# Substitutions in a nanobody designed against a DUF1858 protein

The binder, a nanobody, covered a mostly helical surface of a DUF1858 domain-containing protein from Lachnospiraceae. On this surface a patch of aliphatic and aromatic side chains lay beside a run of acidic ones. All structures, and the effect of every substitution, were inferred from computational predictions rather than measured.

Target sequence: MADVTKDMKISDILALNELIAPFLMQNGMGCVSCAASQAESLEEACEAHGIDVDDLTEDLNDVLREYREIQEASQNA

Starting nanobody: QVQLQESGGGSVQAGGSLRLSCVASGSTSSIFRMDWYRQAPGKQRELVAGILVRIFLFYGDFVKGRFTISRDNAKNTVYLQMDSLKPEDTAVYYCAARTSVRHGPREEYWGHGTQVTVSS

Folding the sequences together gives this model.
């Protein structure tokens, strides 16, 4: 199940997980707070930074899925 | 394809320290997660530590602050600093990497392992 879609606002995406802001910066989104304050969607922010939104969206969902798996493994003694 | 090579294993006395290294080569840009696992004879392989997307560090419950995972951003190298070693830490330590799924199925790669022996 995808948690992130390209039409979601950056601010909503950032609220999902603390890893997202630094991950977006790693992927070329130099001012994530600027995108959030402008109420940009992920697609709009990617377009402004020359980032392939479909690739980044898939990566974001992979990060969130891996994070959940790690947290479940820690709680599953 | 990704190749992983561990190093830094050896023998130490209880209370000692070792630093393990894992160097990744090949198609390393696809690596999404790197972990250390260990396996003692007769036991199942267990997670020691890992790093997700070069940002999120996590540890197995038994580590209790004794081990630290880190990454050299200039290299595709992950380290495991092991302090306050106990005889119970004796095992073969394996490096593992997971790749992204956007260009095919998610794949998991393993090194050959490095022996760590802690004597009392």
């Amino acid at each position: 199940m995808a948690d992130v879609t390209k039409d979601m606002k950056i601010s909503d995406i950032l609220a999902l997980n603390e890893l997202i802001a630094p991950f977006l910066m790693q992927n070329g989104m130099g001012c994530v707070s600027c995108a959030a304050s402008q109420a940009e969607s992920l697609e709009e922010a990617c377009e402004a930074h020359g980032i392939d939104v479909d690739d980044l969206t898939e990566d974001l969902n992979d990060v969130l899925r891996e994070y959940r798996e790690i947290q479940e493994a820690s709680q599953n003694a | 394809q990704v190749q992983l090579q561990e190093s830094g294993g050896g023998s130490v006395q209880a209370g000692g320290s070792l630093r393990l290294s894992c160097v990744a080569s090949g198609s390393t840009s696809s690596i999404f997660r790197m972990d250390w696992y260990r396996q003692a004879p007769g036991k199942q392989r267990e997670l020691v530590a890992g790093i997700l997307v070069r940002i999120f560090l996590f540890y197995g419950d038994f580590v209790k602050g004794r081990f630290t995972i880190s990454r050299d951003n200039a290299k595709n190298t992950v380290y495991l600093q092991m302090d306050s070693l106990k005889p119970e830490d004796t095992a073969v330590y394996y490096c593992a990497a997971r790749t992204s799924v956007r260009h095919g199925p998610r794949e998991e790669y393993w090194g050959h392992g490095t022996q760590v022996t802690v004597s009392s």

Residues are numbered sequentially along each chain, not by an antibody scheme. At the start, binder CDR2 residues L52, V53, I55, F56 and F58 covered the patch formed by target L19, P22, F23, V63, Y67 and I70. Binder R33, R98, R102 and R106 formed salt bridges along target D55, D59, E66 and E69, and binder F32 sat where the two regions met. Each step was applied to the best design so far, called the baseline.

## Step 1: L52→M

For the binder carrying L52→M in CDR2, the predicted association with the target was disfavored relative to the baseline, and leucine was kept. Leucine had rested against target E66, Y67 and I70, whereas methionine kept E66 and turned toward L19 and V63. Binder V53 and I55 also reached target L19, but binder R102 lost its salt bridge to target D59. The flexible, unbranched chain may have fitted less well beside Y67 and I70.

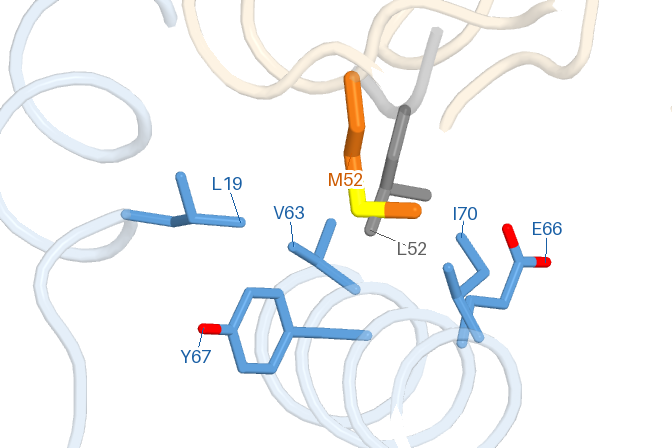
L52→M, with the old side chain in gray, the new one in orange, and target L19, V63, E66, Y67 and I70 in blue. These views use one predicted model apiece and draw its polar contacts as dashes; some don't hold up in repeat predictions, and the text doesn't count them.

## Step 2: R98→E

After R98→E in CDR3, the binder showed about the same predicted affinity as the baseline, and the substitution was not adopted. Salt bridges to target E66 and E69 gave way to a negative charge close to E66. Such a reversal would ordinarily be costly, so the contacts did not explain why it was tolerated.

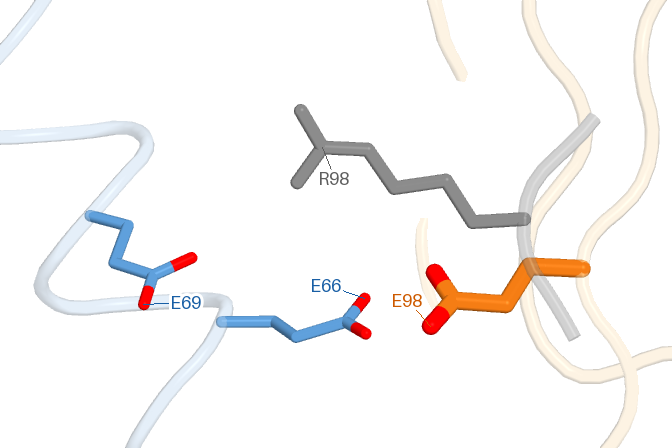
R98→E beside target E66 and E69.

## Step 3: I55→L

Upon I55→L in CDR2, the complex was predicted to form about as readily as before, leaving the baseline unchanged. Both isomers lay against target P22, F23 and Q26, which suggested that this site accepted an aliphatic side chain of this size with either branching pattern.

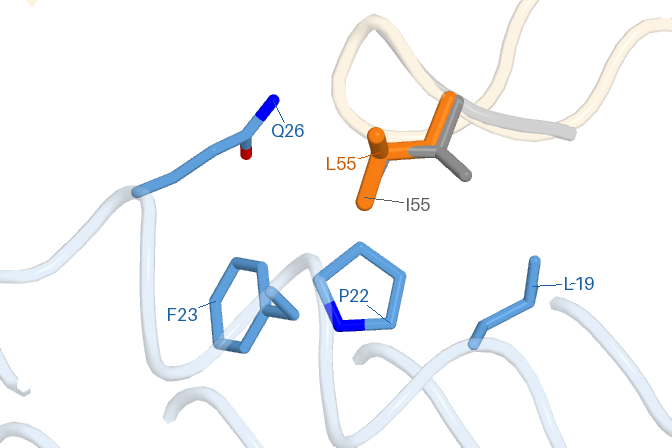
I55→L with target L19, P22, F23 and Q26.

## Step 4: R33→K + F56→N

As a result of R33→K in CDR1 and F56→N in CDR2, predicted affinity decreased sharply, and both were discarded. Binder R33 had paired with target E66 and touched I70, while binder F56 had covered target L19, Y67 and I70. The variant could not be placed reliably on the target. Lysine preserved the charge, so trading an aromatic ring for a small polar amide was a plausible cause, but the two effects were not separated.

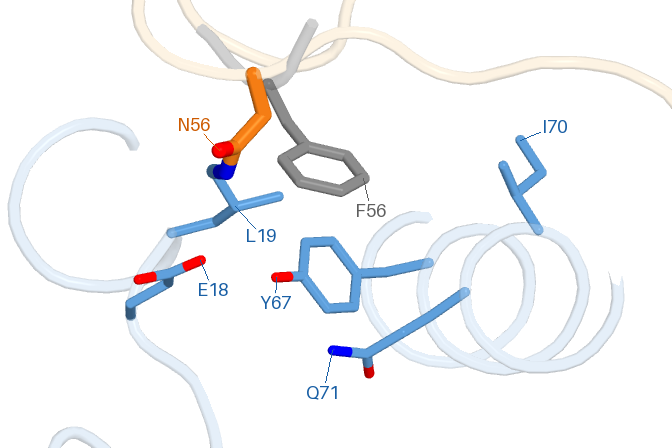
F56→N with target E18, L19, Y67, I70 and Q71.

## Step 5: F56→I + V101→I

With F56→I in CDR2 and V101→I in CDR3, modelled binding suffered greatly, and neither was retained. Binder V101 had only grazed target E58, D62 and R65, and the variant's position was too uncertain to assign new contacts. Isoleucine kept position 56 hydrophobic but may have lacked the ring's reach across target L19, Y67 and I70. A cost from V101→I could not be excluded.

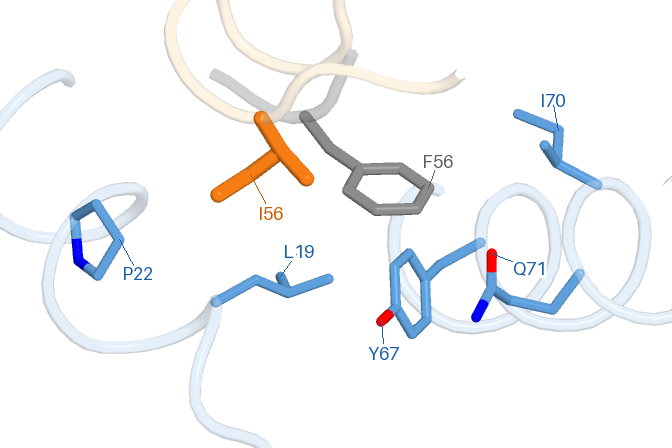
F56→I with target L19, P22, Y67, I70 and Q71.

## Step 6: L52→Y

For the binder carrying L52→Y, the computed association was strongly disfavored relative to the baseline, so leucine again stayed. No dependable arrangement of the complex emerged. The larger, hydroxyl-bearing ring may not have fitted the space that leucine occupied against target E66, Y67 and I70. Together with the methionine result, this pointed to a requirement for shape as well as hydrophobicity.

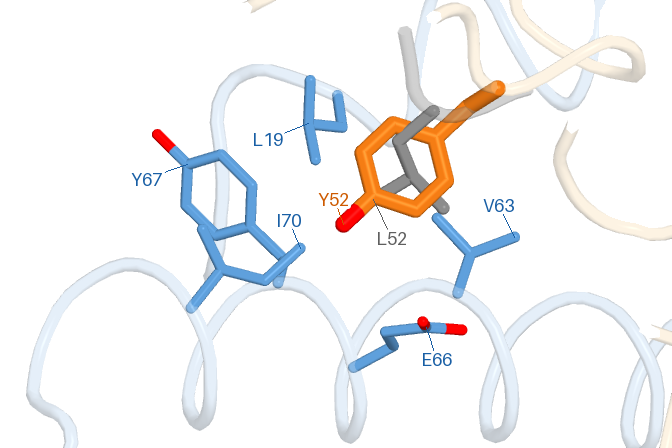
L52→Y among target L19, V63, E66, Y67 and I70.

## Step 7: R33→G

After R33→G, the binder showed a loss in predicted affinity, and the substitution was dropped. Glycine removed the side chain that had bridged to target E66 and leaned on I70, and the binding geometry became uncertain. Either the lost contact or a more flexible CDR1 backbone could have been responsible.

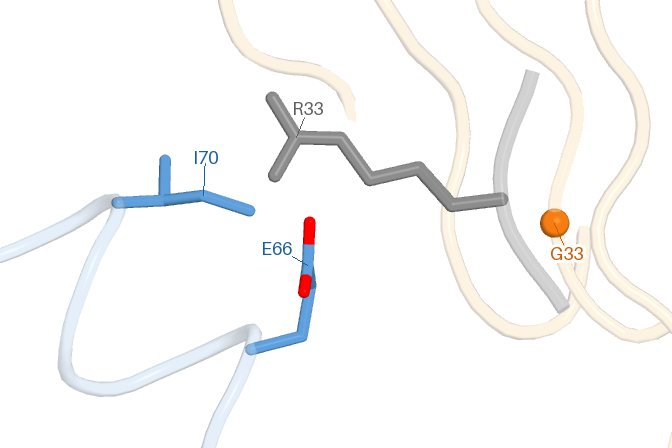
R33→G beside target E66 and I70.

## Step 8: R33→Y

Upon R33→Y, the complex was predicted to form far less readily, and the starting design remained the baseline. Tyrosine could not reproduce the salt bridge to target E66, and its own contacts could not be established. Because it fared worse than having no side chain at all, the rigid ring probably carried a cost beyond the missing charge.

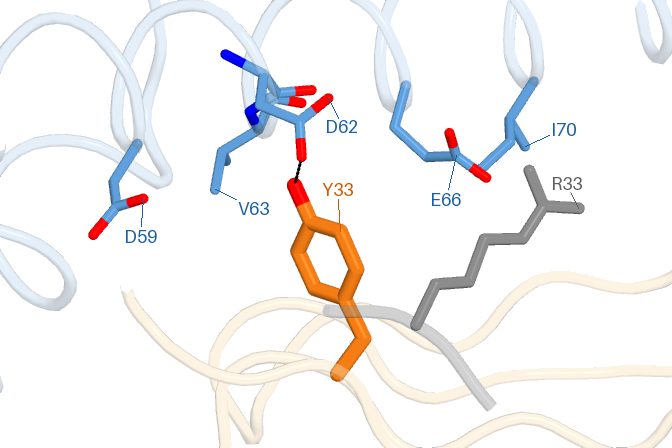
R33→Y with target D59, D62, V63, E66 and I70.

## Step 9: S100→Y + V101→R

As a result of S100→Y + V101→R in CDR3, predicted affinity increased, and this variant became the baseline. Both original residues had made only glancing contact. Binder Y100 now lay against target F23 and D59, and binder R101 formed salt bridges with target E58 and D62, despite the nearby positive charge of target R65. Elsewhere, binder L52 gained target L19 and binder I55 lost target F23. The longer side chains appeared to fill an underused part of the interface, although neither could be credited alone.

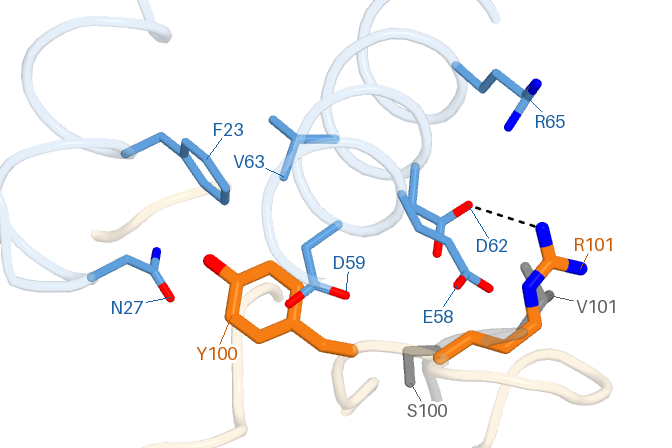
S100→Y + V101→R with target F23, N27, E58, D59, D62, V63 and R65.

## Step 10: F56→G

With F56→G, predicted binding suffered severely, and phenylalanine was kept. The variant had no trustworthy placement on the target. As a single substitution, it isolated the importance of position 56, most likely because the ring buried hydrophobic surface on target L19, Y67 and I70.

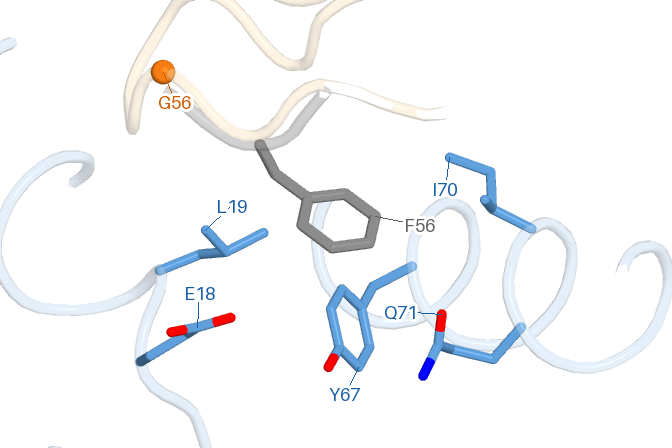
F56→G, with the variant laid onto the earlier design's pose, near target E18, L19, Y67, I70 and Q71.

## Step 11: Y100→L

For the binder carrying Y100→L, the predicted association was on par with the baseline, which retained tyrosine. Leucine met the same target residues, F23 and D59. Backbone hydrogen bonding to target Q26 shifted from binder V53 to binder S29 and I31. Nonpolar bulk therefore seemed sufficient at position 100, without the ring or its hydroxyl.

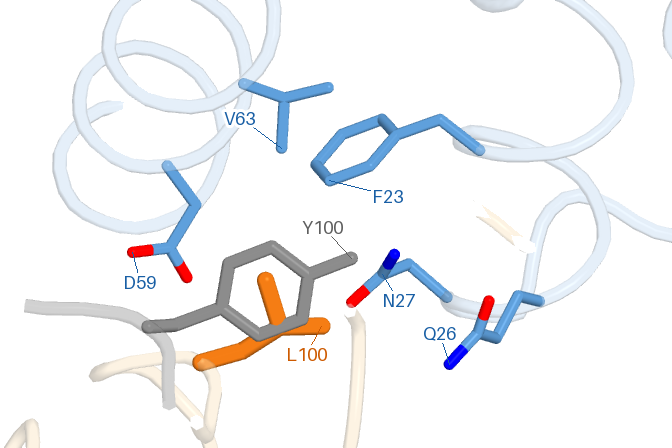
Y100→L with target F23, Q26, N27, D59 and V63.

## Step 12: R33→I

After R33→I, the binder showed parity with the baseline in computed affinity, and arginine stayed. Isoleucine gave up the salt bridge and the contact with target I70 but still pressed against target E66. Binder Y100 also reached target N27, and binder R101 gained a backbone hydrogen bond to target D59. Aliphatic contact may thus have mattered more than charge at position 33, although glycine and tyrosine had been tested before CDR3 changed.

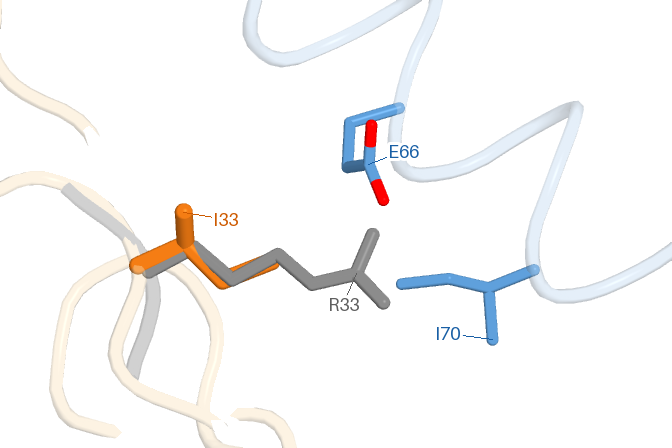
R33→I beside target E66 and I70.

## Step 13: V53→I

Upon V53→I in CDR2, the complex was predicted to form more readily, and the substitution entered the baseline. Like valine, isoleucine contacted target F23 and V63 and made a backbone hydrogen bond to Q26. New contacts appeared in CDR3, where binder Y100, R101 and R102 settled against target D62, R65 and E58, respectively. The extra carbon may have filled the hydrophobic patch more fully and helped to seat CDR3.

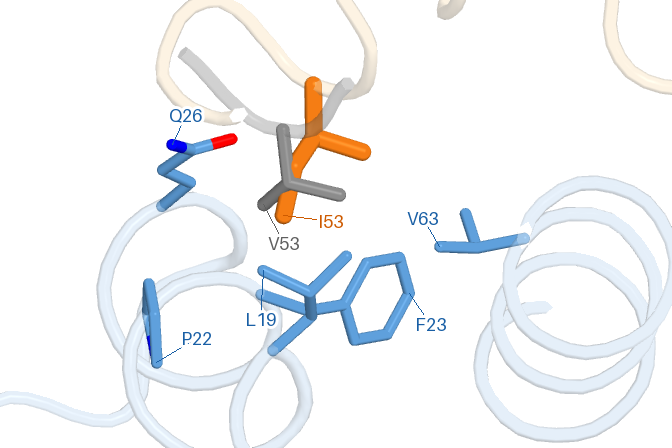
V53→I among target L19, P22, F23, Q26 and V63.

## Step 14: R54→N

Following R54→N in CDR2, predicted affinity held, and the baseline was unchanged. Arginine had rested on target Q26, whereas asparagine made no consistent contact with the target. That side-chain interaction apparently contributed little.

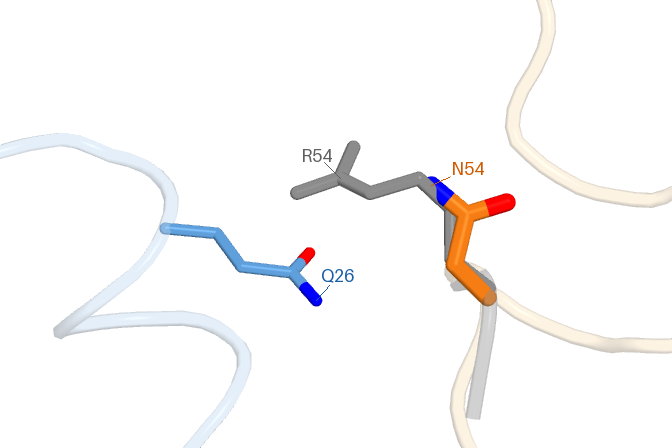
R54→N beside target Q26.

## Step 15: F32→L

With F32→L in CDR1, modelled binding improved, and the variant became the baseline. Leucine kept the ring's partners, target D62, V63 and E66. Binder R33 added close contact with target E66, binder L52 exchanged target V63 for I70, and binder R98 regained a salt bridge to target E69. A smaller side chain at this largely acidic spot may have let its neighbors settle more favorably.

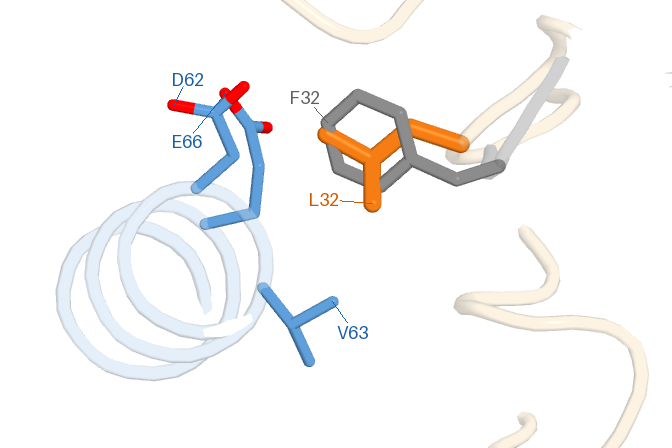
F32→L with target D62, V63 and E66.

## Step 16: F56→G

For the binder carrying F56→G, now alongside L32 and I53, the predicted association was strongly disfavored, and the substitution was rejected. Phenylalanine had covered target L19 and Y67, while glycine found no lasting partner. Binder I53 also lost target F23 and V63 and its hydrogen bond to Q26. New hydrogen bonds from binder R54 to target Q26 and N27, and a contact between binder I55 and target F23, did not compensate. The ring therefore seemed to position the rest of CDR2 as well as making its own contacts.

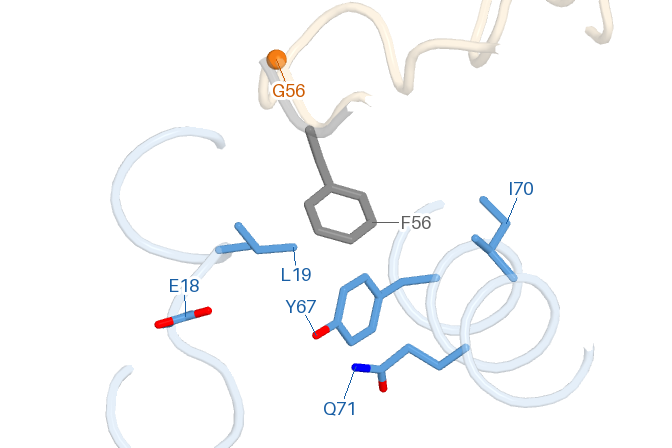
F56→G with target E18, L19, Y67, I70 and Q71.

## Final design: F32→L + V53→I + S100→Y + V101→R

The best design was the baseline reached in step 15, which was predicted to bind far better than the starting nanobody and had a confidently modelled interface.

Final sequence: QVQLQESGGGSVQAGGSLRLSCVASGSTSSILRMDWYRQAPGKQRELVAGILIRIFLFYGDFVKGRFTISRDNAKNTVYLQMDSLKPEDTAVYYCAARTYRRHGPREEYWGHGTQVTVSS

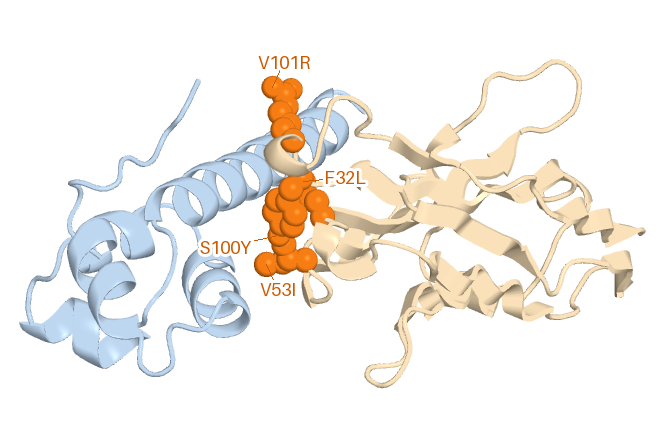
The whole final complex, with the target in pale blue, the binder in pale orange and the side chains that differ from the start as orange spheres.

## What the predictions favored

The predictions favored a closely fitted hydrophobic CDR2. Binder F56 on target L19 and Y67 was central, since every variant lacking it fared much worse. Leucine was preferred at position 52, against target E66, Y67 and I70, and isoleucine over valine at 53, against target F23 and V63. Position 55 accepted isoleucine or leucine. In CDR1, leucine was favored over phenylalanine at 32, and either arginine or isoleucine served at 33, beside target E66.

In CDR3, the favored combination was a bulky residue at 100, tyrosine or leucine, reaching target F23 and D59, together with arginine at 101. In the final model, binder R101 lay against target D62 and made a backbone hydrogen bond to it, while the CDR3 salt bridges ran from binder R98 to target E66 and E69 and from binder R102 to target D55 and D59. Positive charge complemented this acidic surface, but the salt bridges at 33 and 98 could each be lost without a clear penalty, and 102 was not varied.

Overall, the predictions were more sensitive to side-chain shape than to individual charge pairs. They disfavored removing the ring at binder position 56, placing methionine or tyrosine at 52, and placing glycine or tyrosine at 33.